Researcher: The target is the protein with UniProt accession Q58102.

Target sequence: LMDVHVLFSGGKDSSLSAVILKKLGYNPHLITINFGVIPSYKLAEETAKILGFKHKVITLDRKIVEKAADMIIEHKYPGPAIQYVHKTVLEILADEYSILADGTRRDDRVPKLSYSEIQSLEMRKNIQYITPLMGFGYKTLRHLASEFFILEEIKSGTKLSSDYEAEIRHILKERGESPEKYFPEHKQTRVVGLKKEI

Starting antibody Fv: VH: EVQLVESGGGLVKPGGSLRLSCAASGFTFSEYYMSWVRQTPEKRLEWVAYITTSGSTIYFPDSVQGRFTISRDNAKNSLYLQMNSLRAEDTAVYYCAREPWYDSEYFDYWGQGTTVTVSS VL: DIVMTQTPLSLSVTPGQPASISCKSSQSLLHYQGKTYLNWYLQKPGQSPQLLIYEVSNRFSGVPDRFSGSGSGTDFTLKISRVEAEDVGVYYCMQSIQLPYTFGGGTKVEIK

All structures and binding effects discussed here are computed, not measured.

Numbering each chain sequentially, what do heavy-chain T52Y and W101M do with light-chain Y32N?

Modeller: They are predicted to make no difference. Neither this variant nor the starting antibody docks convincingly, so there are no reliable contacts to compare. The start remains the parent sequence.

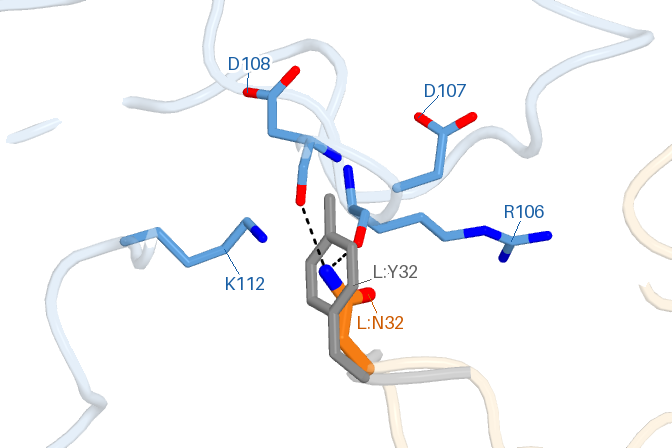
Light-chain Y32N near target Arg106, Asp107, Asp108 and Lys112, with the parent overlaid on the variant's pose (old side chain gray, new orange, target blue). Throughout, dashed lines are the polar contacts of just the one model drawn; the text counts only contacts that most of the models share.

Researcher: What about heavy-chain Y102W and E105Q with light-chain H31Y?

Modeller: These are expected neither to help nor to hurt. The antibody's placement is still uncertain, and the parent sequence stays.

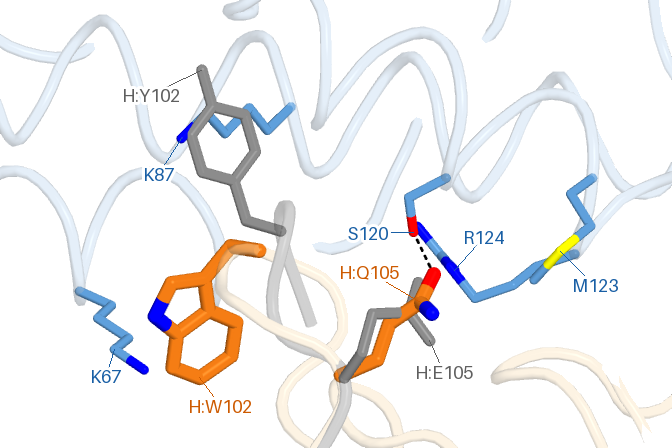
Heavy-chain Y102W and E105Q near target Lys67, Lys87 and Met123, with the parent overlaid on the variant's pose.

Researcher: And heavy-chain E31D, T52S and S104E?

Modeller: This combination is predicted to be advantageous and becomes the parent sequence. A defined interface appears: heavy-chain Asp31 forms a salt bridge with target Lys195, and heavy-chain Ser52 hydrogen-bonds to target Glu152. Heavy-chain Glu104 pairs with target Arg142 and hydrogen-bonds to target Tyr138, resting against both. Matching acids to basic residues plausibly helps, though no substitution can be credited alone.

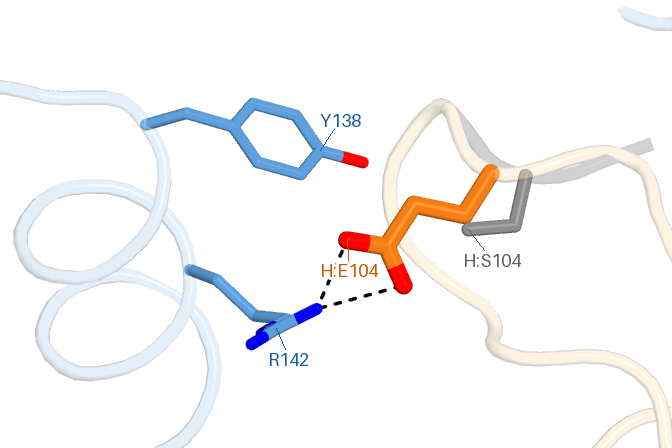
Heavy-chain S104E with target Tyr138 and Arg142.

Researcher: How do heavy-chain Y50H and T53W fare with light-chain Y37L?

Modeller: They are predicted to destabilize the complex and are dropped. In the parent, heavy-chain Tyr50 hydrogen-bonds to target Glu153, light-chain Tyr37 does so to target His186, and heavy-chain Thr53 grazes target Leu151 and Glu152. The variant has no dependable placement, perhaps because both tyrosine hydroxyls disappear or the tryptophan lacks room.

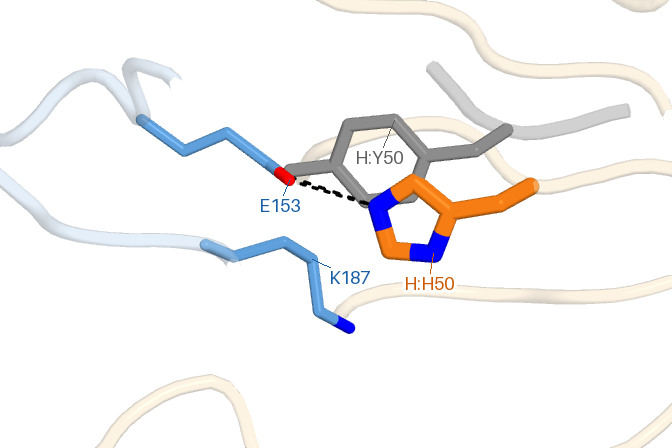
Heavy-chain Y50H with target Glu153 and Lys187.

Researcher: What happens with heavy-chain E104S and light-chain K35R?

Modeller: The pair is predicted to be tolerated, without displacing the parent sequence. Heavy-chain Ser104 gives up the contacts with target Tyr138 and Arg142, suggesting that the glutamate is dispensable. Light-chain position 35 stays positive near target Arg105, while light-chain Tyr32 gains contact with target Tyr77.

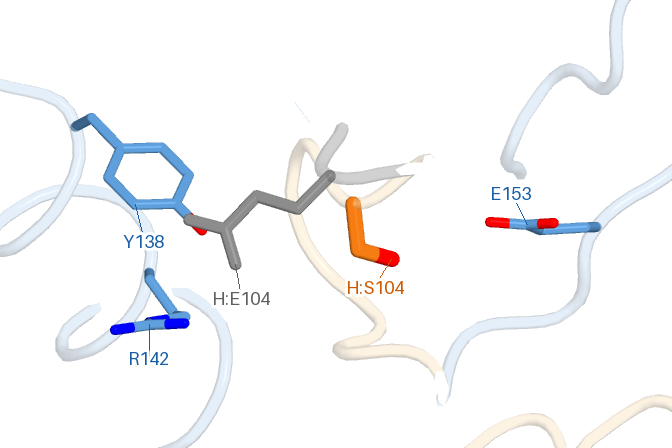
Heavy-chain E104S with target Tyr138, Arg142 and Glu153.

Researcher: And light-chain L30F, K35R and E55K?

Modeller: Together they are expected to help, and all enter the parent sequence. Light-chain Arg35 now bridges to target Asp107 and Asp108, which may offset repulsion from target Arg105. Light-chain Phe30 lies against target Tyr77 and Arg109, which leucine only brushed. Light-chain Lys55 makes no lasting contact. Since K35R lacked these bridges in the previous variant, its role seems to depend on context.

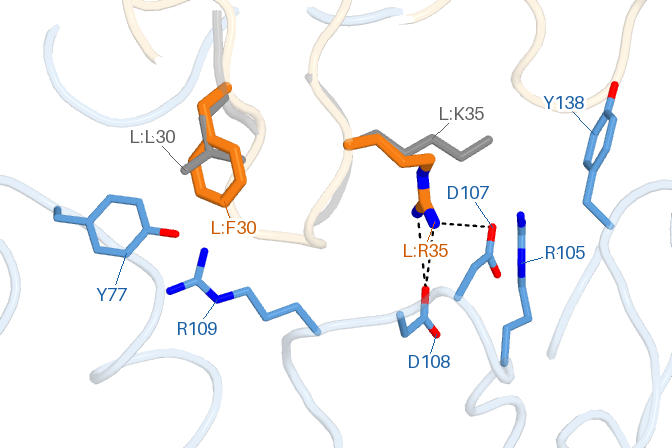
Light-chain K35R and L30F with target Tyr77, Arg105, Asp107, Asp108 and Arg109.

Researcher: What of heavy-chain D31W, S54R and W101M with light-chain R35N?

Modeller: They are predicted to be harmless overall, but are not kept. Salt bridges to target Lys195, Asp107 and Asp108 vanish, and heavy-chain Met101 retains target Leu151 while losing Ala145 and Ser146. Heavy-chain Arg54 gains packing against target Glu152 and Val192, possibly compensating.

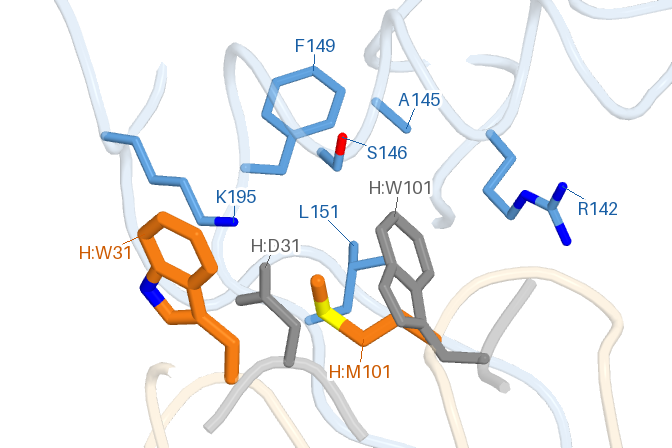
Heavy-chain W101M and D31W with target Ala145, Ser146, Leu151 and Lys195.

Researcher: How about light-chain F30L and Q33R?

Modeller: The predicted effect is neutral, so the parent sequence stands. Light-chain Leu30 keeps target Tyr77 but loses Arg109. Light-chain Arg33 adds a salt bridge to target Asp108 and preserves a hydrogen bond to target Arg109, which joins two backbones and so need not depend on the side chain.

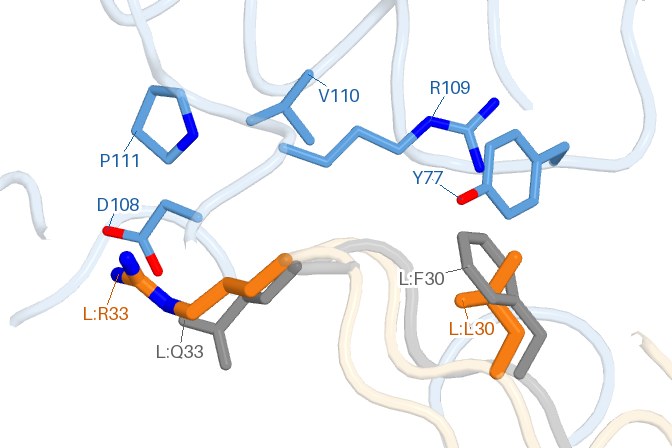
Light-chain Q33R and F30L with target Tyr77, Asp108 and Arg109.

Researcher: And heavy-chain Y50W and S54K with light-chain F30L?

Modeller: This variant is predicted to be tolerated and is not adopted. The larger ring of heavy-chain Trp50 sits against target Glu153 and Lys187, which tyrosine hardly reached. However, heavy-chain Lys54 trades a hydrogen bond to target Glu152 for contact with Ile150, and light-chain Leu30 again loses target Arg109. Gains and losses may cancel.

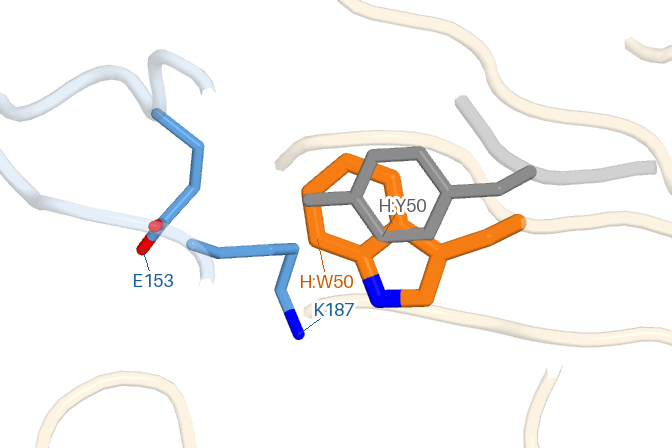
Heavy-chain Y50W with target Glu153 and Lys187.

Researcher: What do heavy-chain E99D and Y102V do with light-chain F30W and Q98Y?

Modeller: They are predicted to be severely damaging and are discarded. No credible docking remains. In the parent, heavy-chain Tyr102 nestles among target Lys12, Tyr138, Leu141, Arg142 and Ala145 and hydrogen-bonds to Asp13, a reach valine probably cannot match. Shortening heavy-chain Glu99 could break its salt bridge to target Lys187. The light-chain substitutions may also disturb packing at target Tyr77, Arg109 and Glu185.

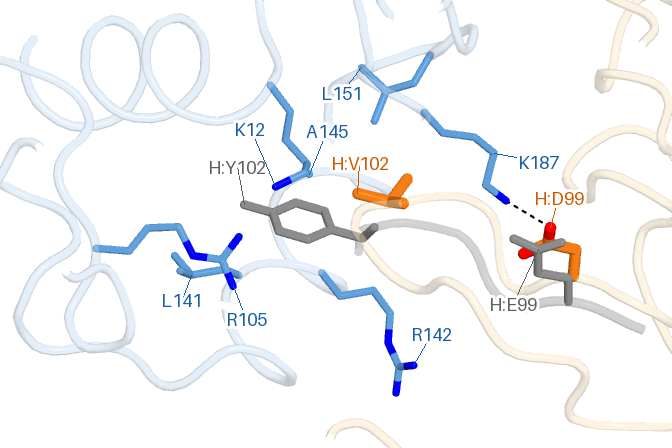
Heavy-chain Y102V and E99D with target Lys12, Leu141, Arg142, Ala145 and Lys187.

Researcher: What about heavy-chain S35N, Y50W and S54R with light-chain F30L?

Modeller: This set is predicted to stabilize the complex and becomes the parent sequence. Heavy-chain Trp50 covers target Glu153 and Lys187, heavy-chain Arg54 meets target Ile150 instead of Glu152, and light-chain Leu30 keeps target Tyr77. Heavy-chain Glu105 also gains a salt bridge to target Lys187. Only heavy-chain Asn35 and arginine rather than lysine at 54 distinguish this from the earlier Y50W variant. Their own contacts do not explain the gain, as Asn35 has no steady partner on the target and Arg54 packs as lysine did.

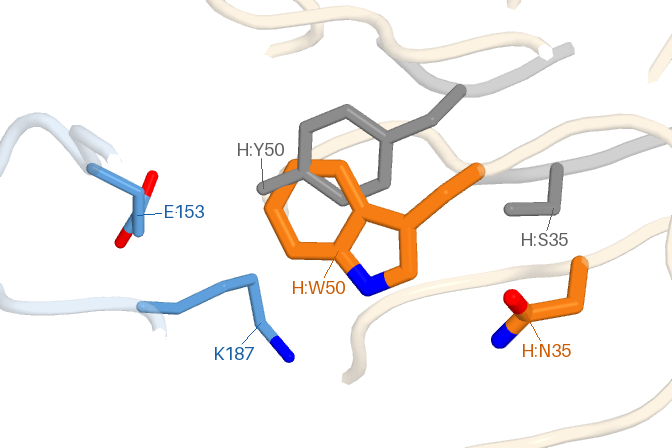
Heavy-chain Y50W and S35N with target Glu153 and Lys187.

Researcher: And heavy-chain W50Q, Y59R and D103Y?

Modeller: These are expected to hurt badly, so the parent sequence stays. The antibody loses its defined placement. The substitutions remove aromatic rings lying against target Glu153, Lys155 and Lys187, along with an acid bridging target Lys12 and Arg105. Heavy-chain Arg59 might also be repelled by the nearby lysines, but these causes cannot be separated.

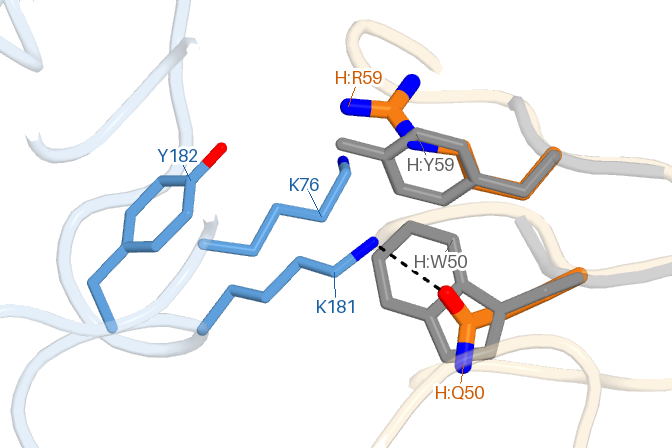
Heavy-chain Y59R and W50Q near target Lys76, Lys181 and Tyr182, with the parent overlaid on the variant's pose.

Researcher: What does heavy-chain D103E do alone?

Modeller: It is predicted to be harmless, and aspartate is retained. Glutamate keeps both salt bridges to target Lys12 and Arg105, adds packing against Lys12 and remains near the like-charged target Asp13. Either length of acid appears to fit.

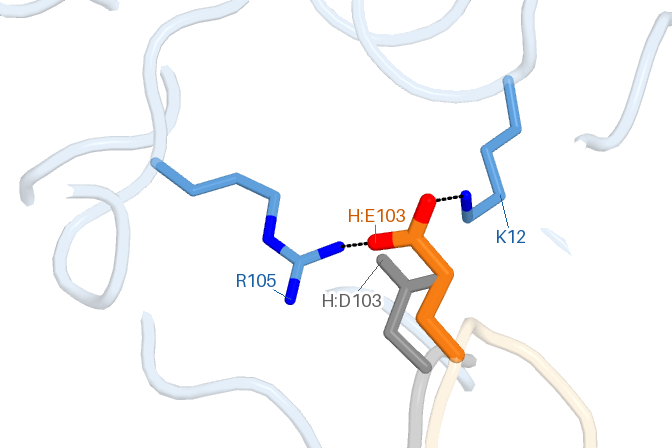
Heavy-chain D103E with target Lys12 and Arg105.

Researcher: And heavy-chain S52N?

Modeller: That substitution is predicted to be helpful and is kept. Serine only skims target Glu153, whereas asparagine hydrogen-bonds to it and rests against it. The longer amide probably spans a gap that the hydroxyl leaves open.

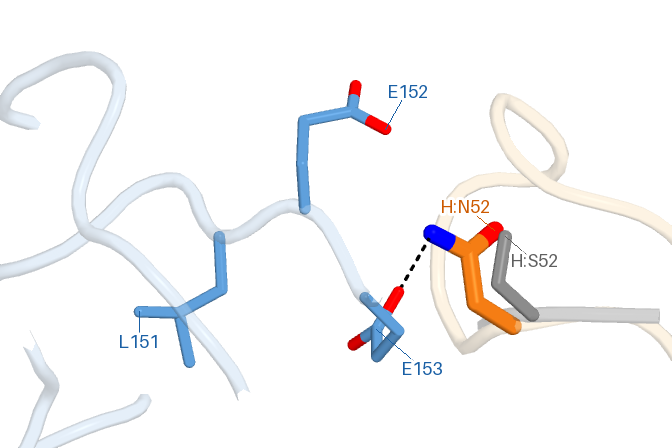
Heavy-chain S52N with target Leu151, Glu152 and Glu153.

Researcher: Which design comes out best overall?

Modeller: The S52N variant: VH: EVQLVESGGGLVKPGGSLRLSCAASGFTFSDYYMNWVRQTPEKRLEWVAWINTRGSTIYFPDSVQGRFTISRDNAKNSLYLQMNSLRAEDTAVYYCAREPWYDEEYFDYWGQGTTVTVSS VL: DIVMTQTPLSLSVTPGQPASISCKSSQSLLHYQGRTYLNWYLQKPGQSPQLLIYKVSNRFSGVPDRFSGSGSGTDFTLKISRVEAEDVGVYYCMQSIQLPYTFGGGTKVEIK

It carries heavy-chain E31D, S35N, Y50W, T52N, S54R and S104E, plus light-chain K35R and E55K. Its predicted binding is far better than the start's, with moderate confidence in the modelled interface.

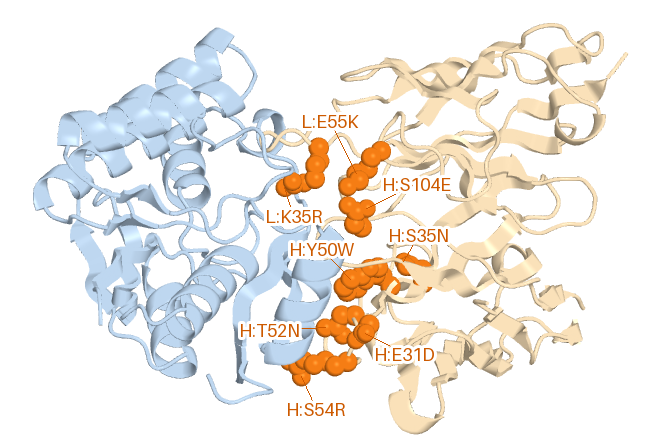
The whole final complex, with the target pale blue, the antibody pale orange and side chains that differ from the start as orange spheres.

Researcher: What does this target want from a binder?

Modeller: The predictions favor aromatics and acids in the third heavy-chain binding loop. There, Trp101 and Tyr102 lie against the target helix around Arg142 and Ala145, an acid at 103 pairs with target Lys12 and Arg105, and Glu99 and Glu105 pair with target Lys187.

Along the target strand from Glu152 to Lys155, they favor heavy-chain aromatics at 33, 50 and 59 and asparagine at 52, the only gain isolated by a single substitution. On the light chain, they favor Arg35 beside target Asp107 and Asp108, Tyr37 against target His186, and Tyr32 against target Pro78, Ile82 and Phe183.

Heavy-chain positions 31, 54, 101 and 104 and light-chain positions 30, 33 and 35 appear to accept some change. The predictions argue against small or polar replacements for the aromatics at heavy-chain 50, 59 and 102 or light-chain 37, and against losing the acid at heavy-chain 103, although each warning rests on substitutions made in combination.